Side-chain substitutions in a nanobody directed at LSm3

The nanobody covers a surface of the U6 snRNA-associated Sm-like protein LSm3 that is built mainly from β-strands and their connecting loops, with hydrophobic side chains lying among polar and charged ones. All structures and effects on binding described here are computed rather than measured.

The target sequence is: MADDLENIPSITVKEPLDLVRLSLDERIYVKMRNDREIRGRLHAYDQHMNMILSDAEETITTVEIDEETYEEVYRTTKRNIPMLFVRGDGVILVSPPMRTS

The starting nanobody sequence is: EVQLLESGGGLVQPGGSLRLSCAASGFTFSDYFMSWVRQAPGKGPEWVSGISSDSSIIYYADSVKGRFTISRDNSKNTLYLQMNSLRAEDTAVYYCAKEDFDDSGIGSEGYRGQGTLVTVSS

Co-folded model of the target and the binder:
């Protein structure tokens, strides 16, 4: 008798482009180079993983050096972008935006 | 120097059509994503449509889907916007924009032209 693991949807994500295809018209998480993270609705993509996202939220993590202590300080900033082009050569990782509990 | 010269705007009645053109110079047009941005009086800018360098990906704002068509001719360094079924709400100055990408691969508004006025009115 098949169990839940054997009933996982037949679509298997083998390459990053497969996950992008499954995310068309859905929200998607995209990890970019230089500690930039994007969450947005995927409107379009191509074979090079160039993408157009809407209602995007960009999260930027930076490391600053405290001028008095010379210690590293991590800061995050967020901004909302109504329409965003993403160039595929900057993409590190693509995934669904959030796991449900 | 980057130059973007929009043309084709004018006065048109509701339901009518216009075709906007944008002549580009001062950069390698075929390397850049391009977009159309419009700004109605008293409002912020709205990204209407965008197109990748080889036309493989295209974006339309929900307000114009099915009515507007973006295209480009890389041999003529020209971007186009075909606007059909125009409505009073489409009245705006329309700008051609060159999209820049930062080192992370994230697009941002780069350069835009002077714009061309489209007025949709009875």
């Amino acid at each position: 008798m098949a169990d839940d693991l054997e009933n996982i949807p037949s679509i298997t994500v083998k390459e990053p482009l497969d996950l992008v295809r499954l995310s068309l018209d859905e929200r998607i998480y995209v990890k970019m180079r230089n500690d930039r993270e994007i969450r947005g609705r995927l409107h379009a993509y191509d074979q090079h993983m160039n993408m157009i996202l809407s209602d995007a939220e960009e999260t930027i993590t930076t490391v600053e050096i405290d001028e008095e202590t010379y210690e590293e300080v991590y800061r995050t900033t967020k901004r909302n972008i109504p329409m965003l082009f993403v160039r595929g050569d900057g993409v590190i990782l693509v995934s669904p935006p959030m796991r449900t509990s | 120097e980057v130059q973007l010269l929009e043309s084709g705007g004018g006065l048109v009645q509701p339901g009518g059509s216009l075709r906007l053109s944008c002549a580009a110079s001062g950069f390698t047009f075929s390397d850049y994503f391009m977009s159309w941005v419009r700004q109605a009086p008293g409002k912020g800018p709205e990204w209407v449509s965008g197109i990748s360098s080889d036309s493989s990906i295209i974006y339309y704002a929900d307000s114009v889907k099915g009515r507007f068509t973006i295209s480009r001719d890389n041999s003529k360094n020209t971007l186009y916007l075909q606007m059909n079924s125009l409505r009073a709400e489409d009245t705006a100055v329309y700008y051609c924009a060159k999209e820049d990408f930062d080192d992370s691969g994230i697009g941002s508004e780069g350069y835009r032209g002077q714009g061309t006025l489209v007025t949709v009115s009875s």

Numbering is sequential along each chain and follows no antibody scheme. The binder's CDR2 loop lies against target residues H43 to D46 and N50 to I52, while CDR3 reaches M32 to I38 and L84 to R87. Each variant is made from, and compared with, the parent sequence, meaning the best design up to that point.

Predicted affinity following S104N turns out far lower. In the parent, this CDR3 serine hydrogen-bonds to target N34 and the backbone of R33, whereas the variant has no reliable binding pose. The longer amide may be unable to reproduce the geometry of the hydroxyl.

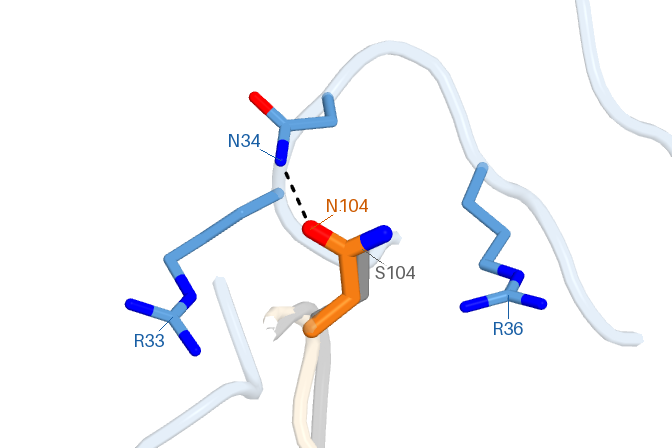
S104N is shown beside target R33, N34 and R36, with the old side chain in gray, the new one in orange and target residues in blue. Each close-up shows one of several predicted models, with close polar atoms joined by dashes; the description keeps to bonds found in a majority of the models.

The G105M variant is predicted to bind far less strongly. G105, in CDR3, forms a main-chain hydrogen bond with target R87, and with methionine the binder cannot be placed with confidence. So close an approach of two backbones probably leaves little room for a side chain.

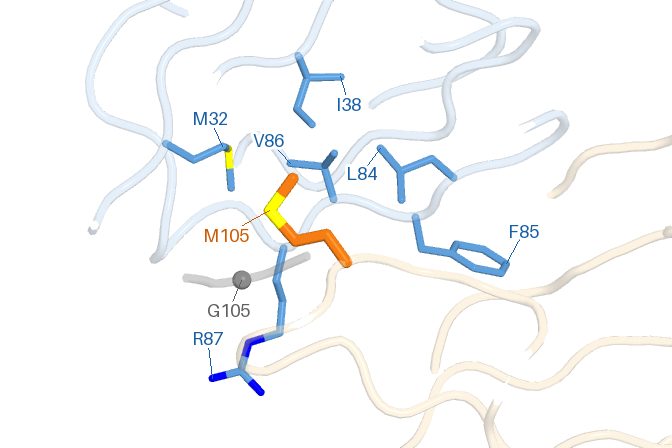
G105M is laid onto the parent pose among target M32, I38 and L84 to R87.

When I57T is put into CDR2, computed affinity for the target falls sharply. The isoleucine rests against target A44, Y45, D46, N50, M51 and I52. The variant's pose is uncertain, but a smaller, more polar threonine would presumably cover this patch poorly.

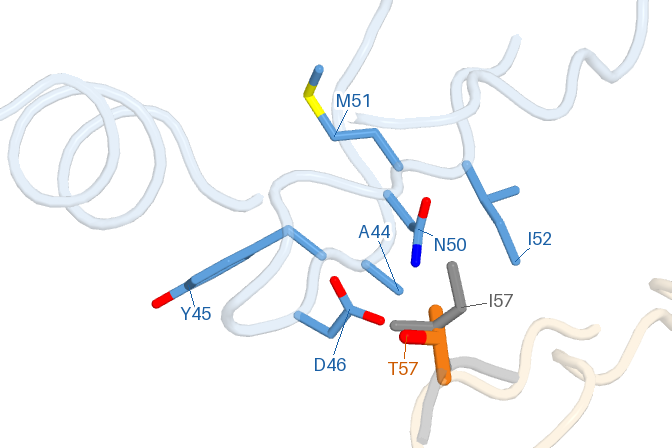
I57T is overlaid on the parent pose beside target A44 to D46 and N50 to I52.

Introducing G107S is expected to raise binding to the target. The CDR3 glycine already shares a backbone hydrogen bond with target F85. Serine keeps it, adds another to the F85 backbone and packs against that residue, which plausibly secures the loop along the target strand. This variant becomes the parent sequence.

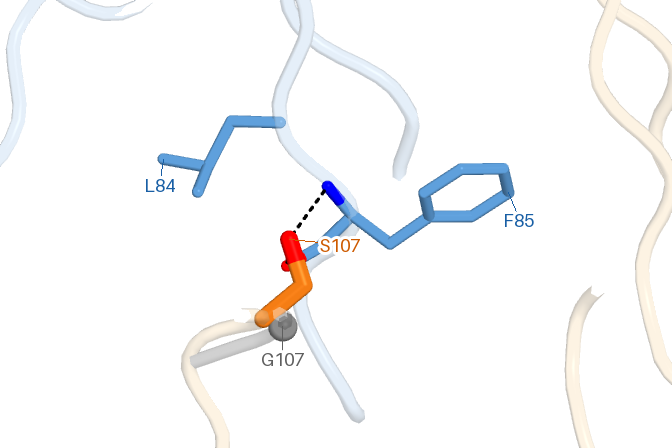
G107S is shown with target L84 and F85.

Upon I58F, the modelled complex forms less readily. Both the old and the new CDR2 side chain only graze target H43, A44 and I52, so the contacts do not explain the decline.

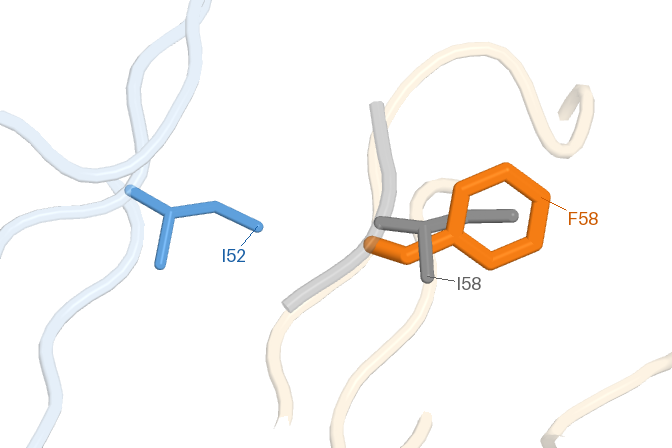
I58F appears next to target I52.

Computed affinity following I106V turns out much lower. Valine meets the same target residues as the CDR3 isoleucine, namely M32, R36, I38 and L84. Elsewhere, however, binder F33 loses target N50, binder F101 loses target V86, and binder D54 moves away from the like charge of target D46. The missing methylene may loosen the hydrophobic fit enough to shift the whole binder.

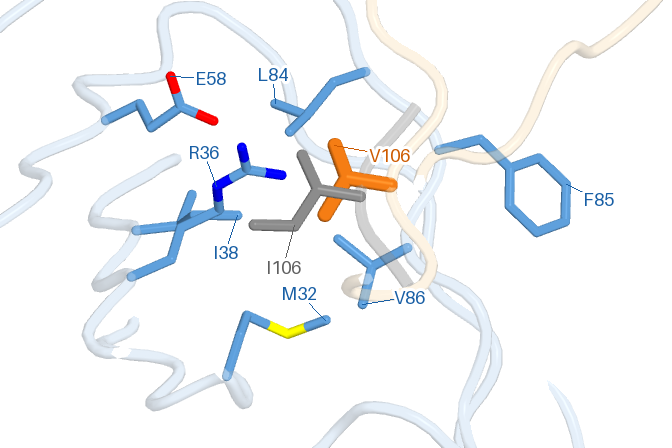
I106V is shown among target M32, R36, I38 and L84.

The I57K variant is predicted to bind much less strongly. No dependable pose replaces the isoleucine's packing across target A44 to D46 and N50 to I52. Although lysine might pair with D46, the cost of burying its charge probably outweighs any such benefit.

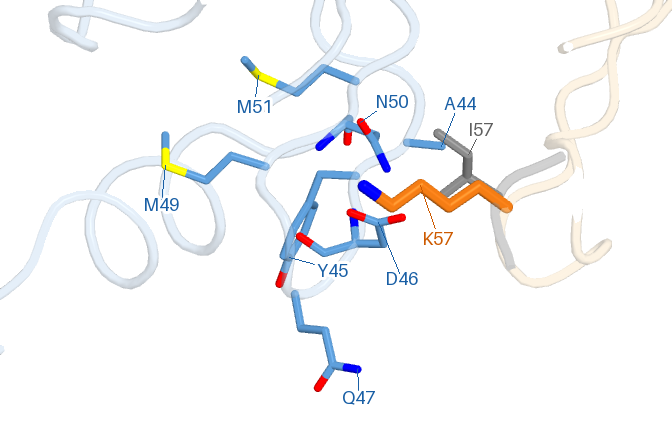
I57K is laid onto the parent pose near target A44 to Q47 and M49 to M51.

With S56Y+S107W in the binder, predicted affinity falls steeply. In the parent, S56 of CDR2 hydrogen-bonds to target D46 and S107 to the backbone of target F85. Large rings could disrupt either site, but the variant lacks a credible pose and the two effects cannot be separated.

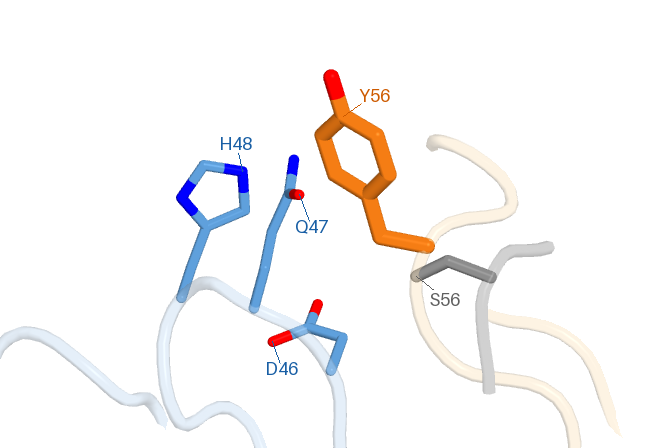
S56Y is shown beside target D46, Q47 and H48.

Introducing I57V+S104T is expected to lower binding greatly. Valine shortens the side chain covering the target patch around A44 and I52, while threonine adds a methyl group where serine meets target R33, N34 and R36. Conservative as both substitutions are, the binder's placement becomes uncertain, and either could be responsible.

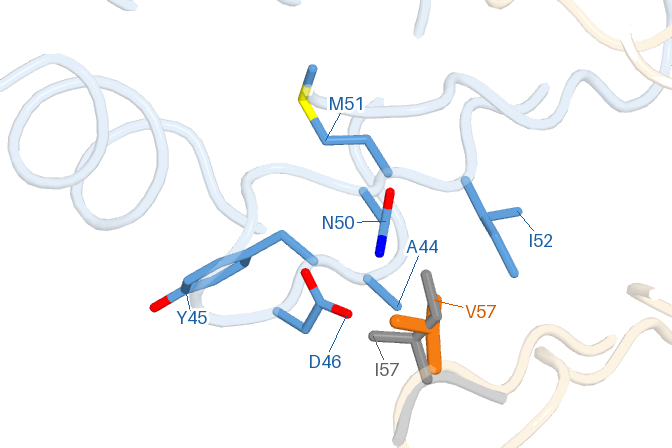
I57V is shown with target A44 to D46 and N50 to I52.

Upon G105D, the complex is predicted to form far less readily. The glycine's backbone bond to target R87 gives way to an unresolved pose, even though nearby target arginines might attract a carboxylate. The similar result with methionine suggests a need for glycine's small size or backbone freedom.

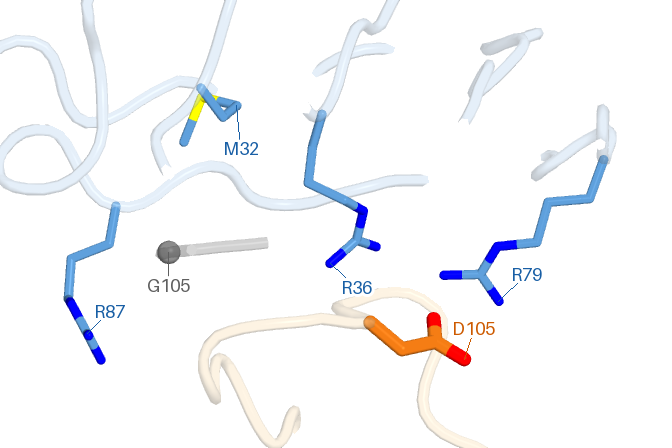
G105D is overlaid on the parent pose near target M32, R36, R79 and R87.

Modelled affinity following Y59A turns out higher. The CDR2 tyrosine lies against target H43, I52 and M83, and alanine keeps H43 and I52 while giving up M83. The lost contact does not itself explain a gain, though removing the ring may let the loop settle more comfortably. Y59A joins G107S in the parent sequence.

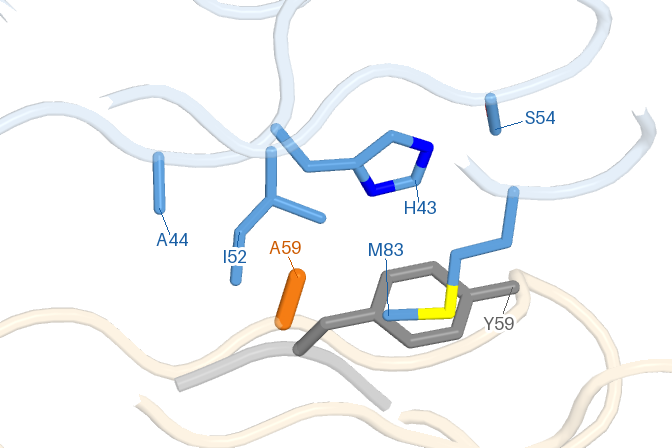
Y59A is shown among target H43, I52 and M83.

The S107T variant is predicted to bind less strongly. Threonine retains the serine's hydrogen bonds and packing with target F85, so no missing contact accounts for the result. Its branched side chain may fit less easily beside the strand.

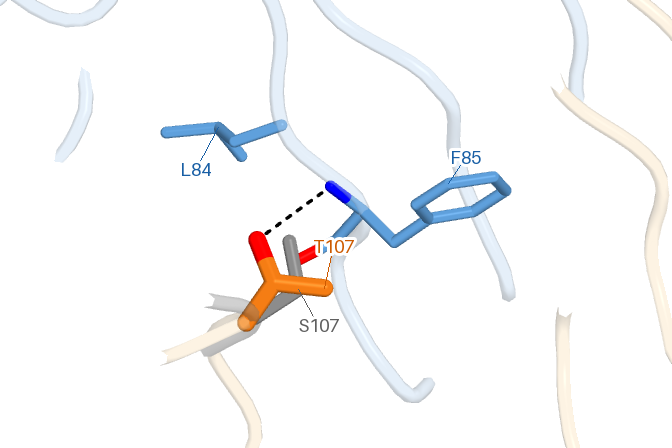
S107T appears beside target L84 and F85.

When S104Y is put into the binder, computed affinity falls. The parent serine now hydrogen-bonds to target N34, R36 and the R33 backbone, and also leans on R36. Tyrosine bonds to and packs against N34 alone, apparently a poor exchange for that polar network.

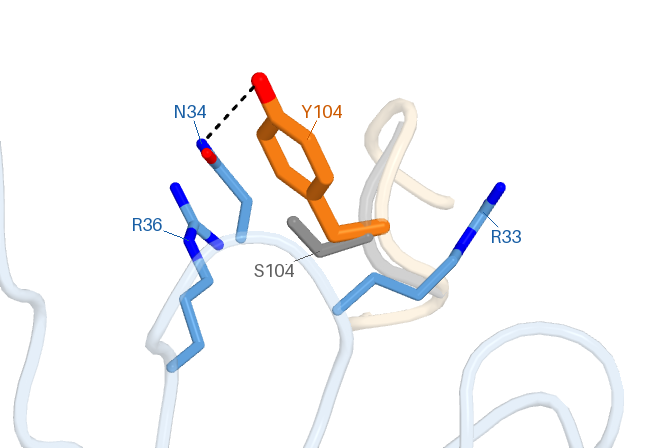
S104Y is shown with target R33, N34 and R36.

Introducing F33Q+I58F is expected to raise binding to the target. Glutamine in CDR1 lies against target F85 as the phenylalanine did, binder position 58 still only brushes target A44 and I52, and binder S56 loses its hydrogen bond to target D46. These contacts offer no clear reason for the gain, and this comparison alone cannot assign it to either substitution. Both enter the parent sequence.

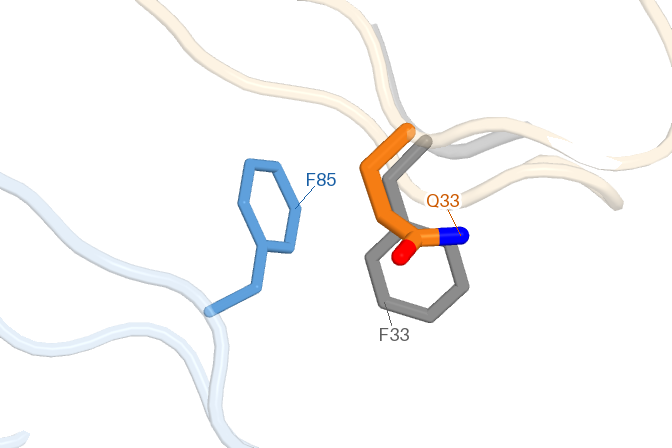
F33Q is shown next to target F85.

Upon S107Y, the modelled complex forms much less readily. Tyrosine keeps the main-chain bond to target F85 and packs against L84 and F85, but the serine's additional hydrogen bond disappears, and binder F101 loses target V86. The ring probably displaces part of CDR3.

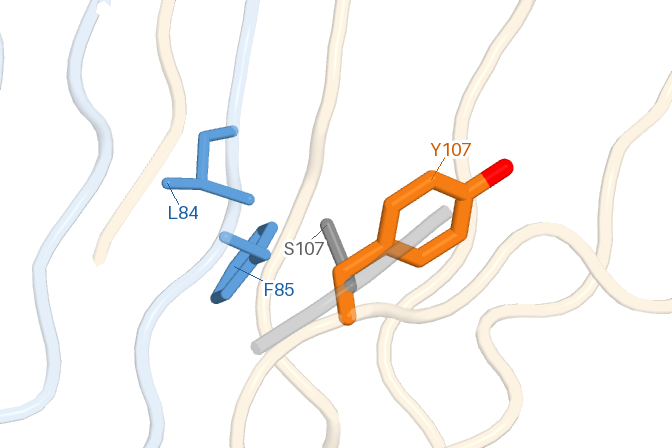
S107Y is shown against target L84 and F85.

Predicted affinity following S104W+S107W turns out far lower. W104 trades the serine's hydrogen bonds for packing against target R36, I38, E58, I81 and L84, while W107 leaves target F85 and finds no stable partner. Binder G105 also loses its bond to target R87, and binder I106 loses target M32 and R36. Together, the tryptophans appear to pull CDR3 out of register.

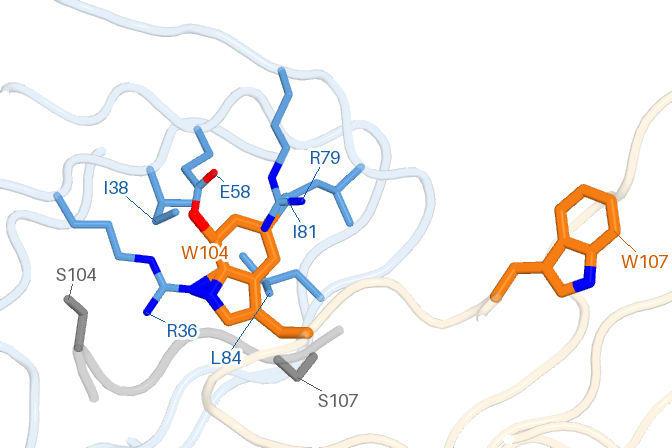
S104W+S107W is shown near target R36, I38, E58, I81 and L84, with the parent binder laid onto the new pose.

The A59Y+S107L variant is expected to bind far less strongly. It restores the ring beside target H43 and I52, removes the hydroxyl that bonds to target F85, and yields no trustworthy pose. Earlier variants suggest that both changes may contribute, in unknown shares.

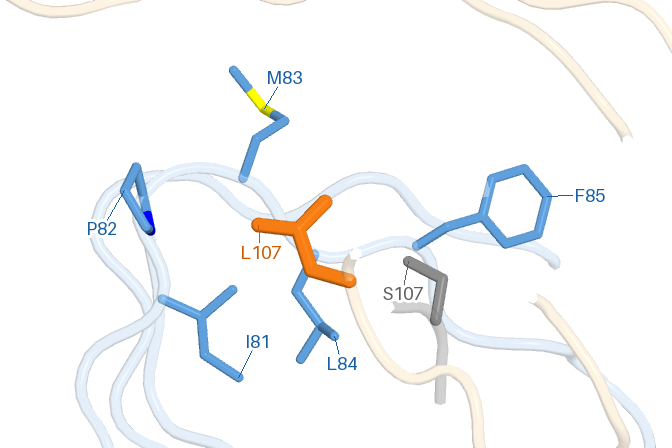
S107L appears alongside target I81 to F85.

When F58I is put into the binder, predicted affinity roughly holds, and the parent sequence keeps F58. Either residue makes only glancing contact with target A44 and I52. Because this reversion leaves F33Q in place at little cost, the glutamine probably accounts for the gain from F33Q+I58F.

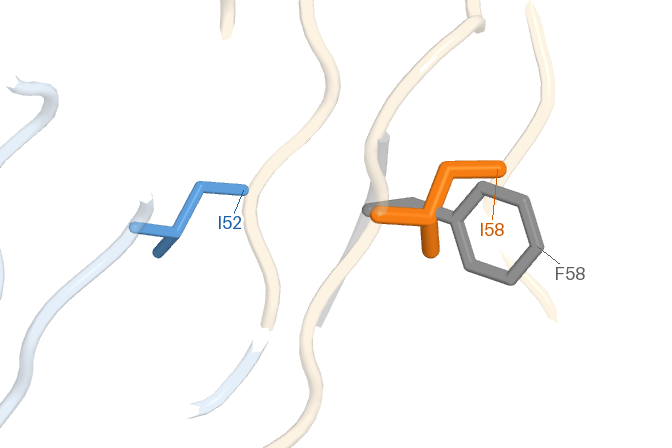
F58I is shown beside target I52.

The best design carries F33Q+I58F+Y59A+G107S. It has a confidently modelled interface and is predicted to bind far better than the starting nanobody.

Its sequence is: EVQLLESGGGLVQPGGSLRLSCAASGFTFSDYQMSWVRQAPGKGPEWVSGISSDSSIFAYADSVKGRFTISRDNSKNTLYLQMNSLRAEDTAVYYCAKEDFDDSGISSEGYRGQGTLVTVSS

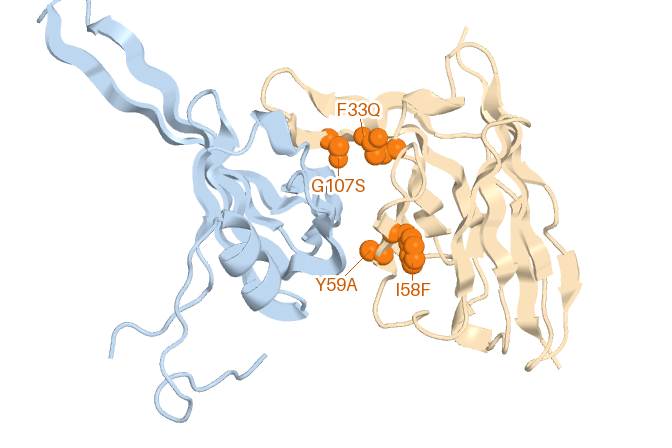
The whole final complex is shown with the target in pale blue, the binder in pale orange and the side chains that differ from the start as orange spheres.

The predictions favor a binder whose CDR3 lies close along target F85 to R87, held by backbone hydrogen bonds from binder positions 105 and 107. Glycine is preferred at 105, and serine at 107, where a small, unbranched side chain adds a hydrogen bond. Beside them, binder S104 supplies a compact hydroxyl for target R33, N34 and R36, and binder I106 provides hydrophobic bulk against target M32, R36 and I38. Binder E99 and F101 also pack around target F85, and binder D102 and D62 form salt bridges with target R36 and R41 respectively, although no variant tests these positions.

Outside CDR3, the predictions favor isoleucine at binder position 57 to cover the patch around target A44 and I52, alanine over tyrosine at 59, and probably glutamine over phenylalanine at 33. Binder position 58 is peripheral, and its effect depends on the surrounding sequence. The changes to avoid in the binder are polar or charged residues at 57, a shorter side chain at 106, an added side chain at 105, and residues larger than serine at 104 or 107.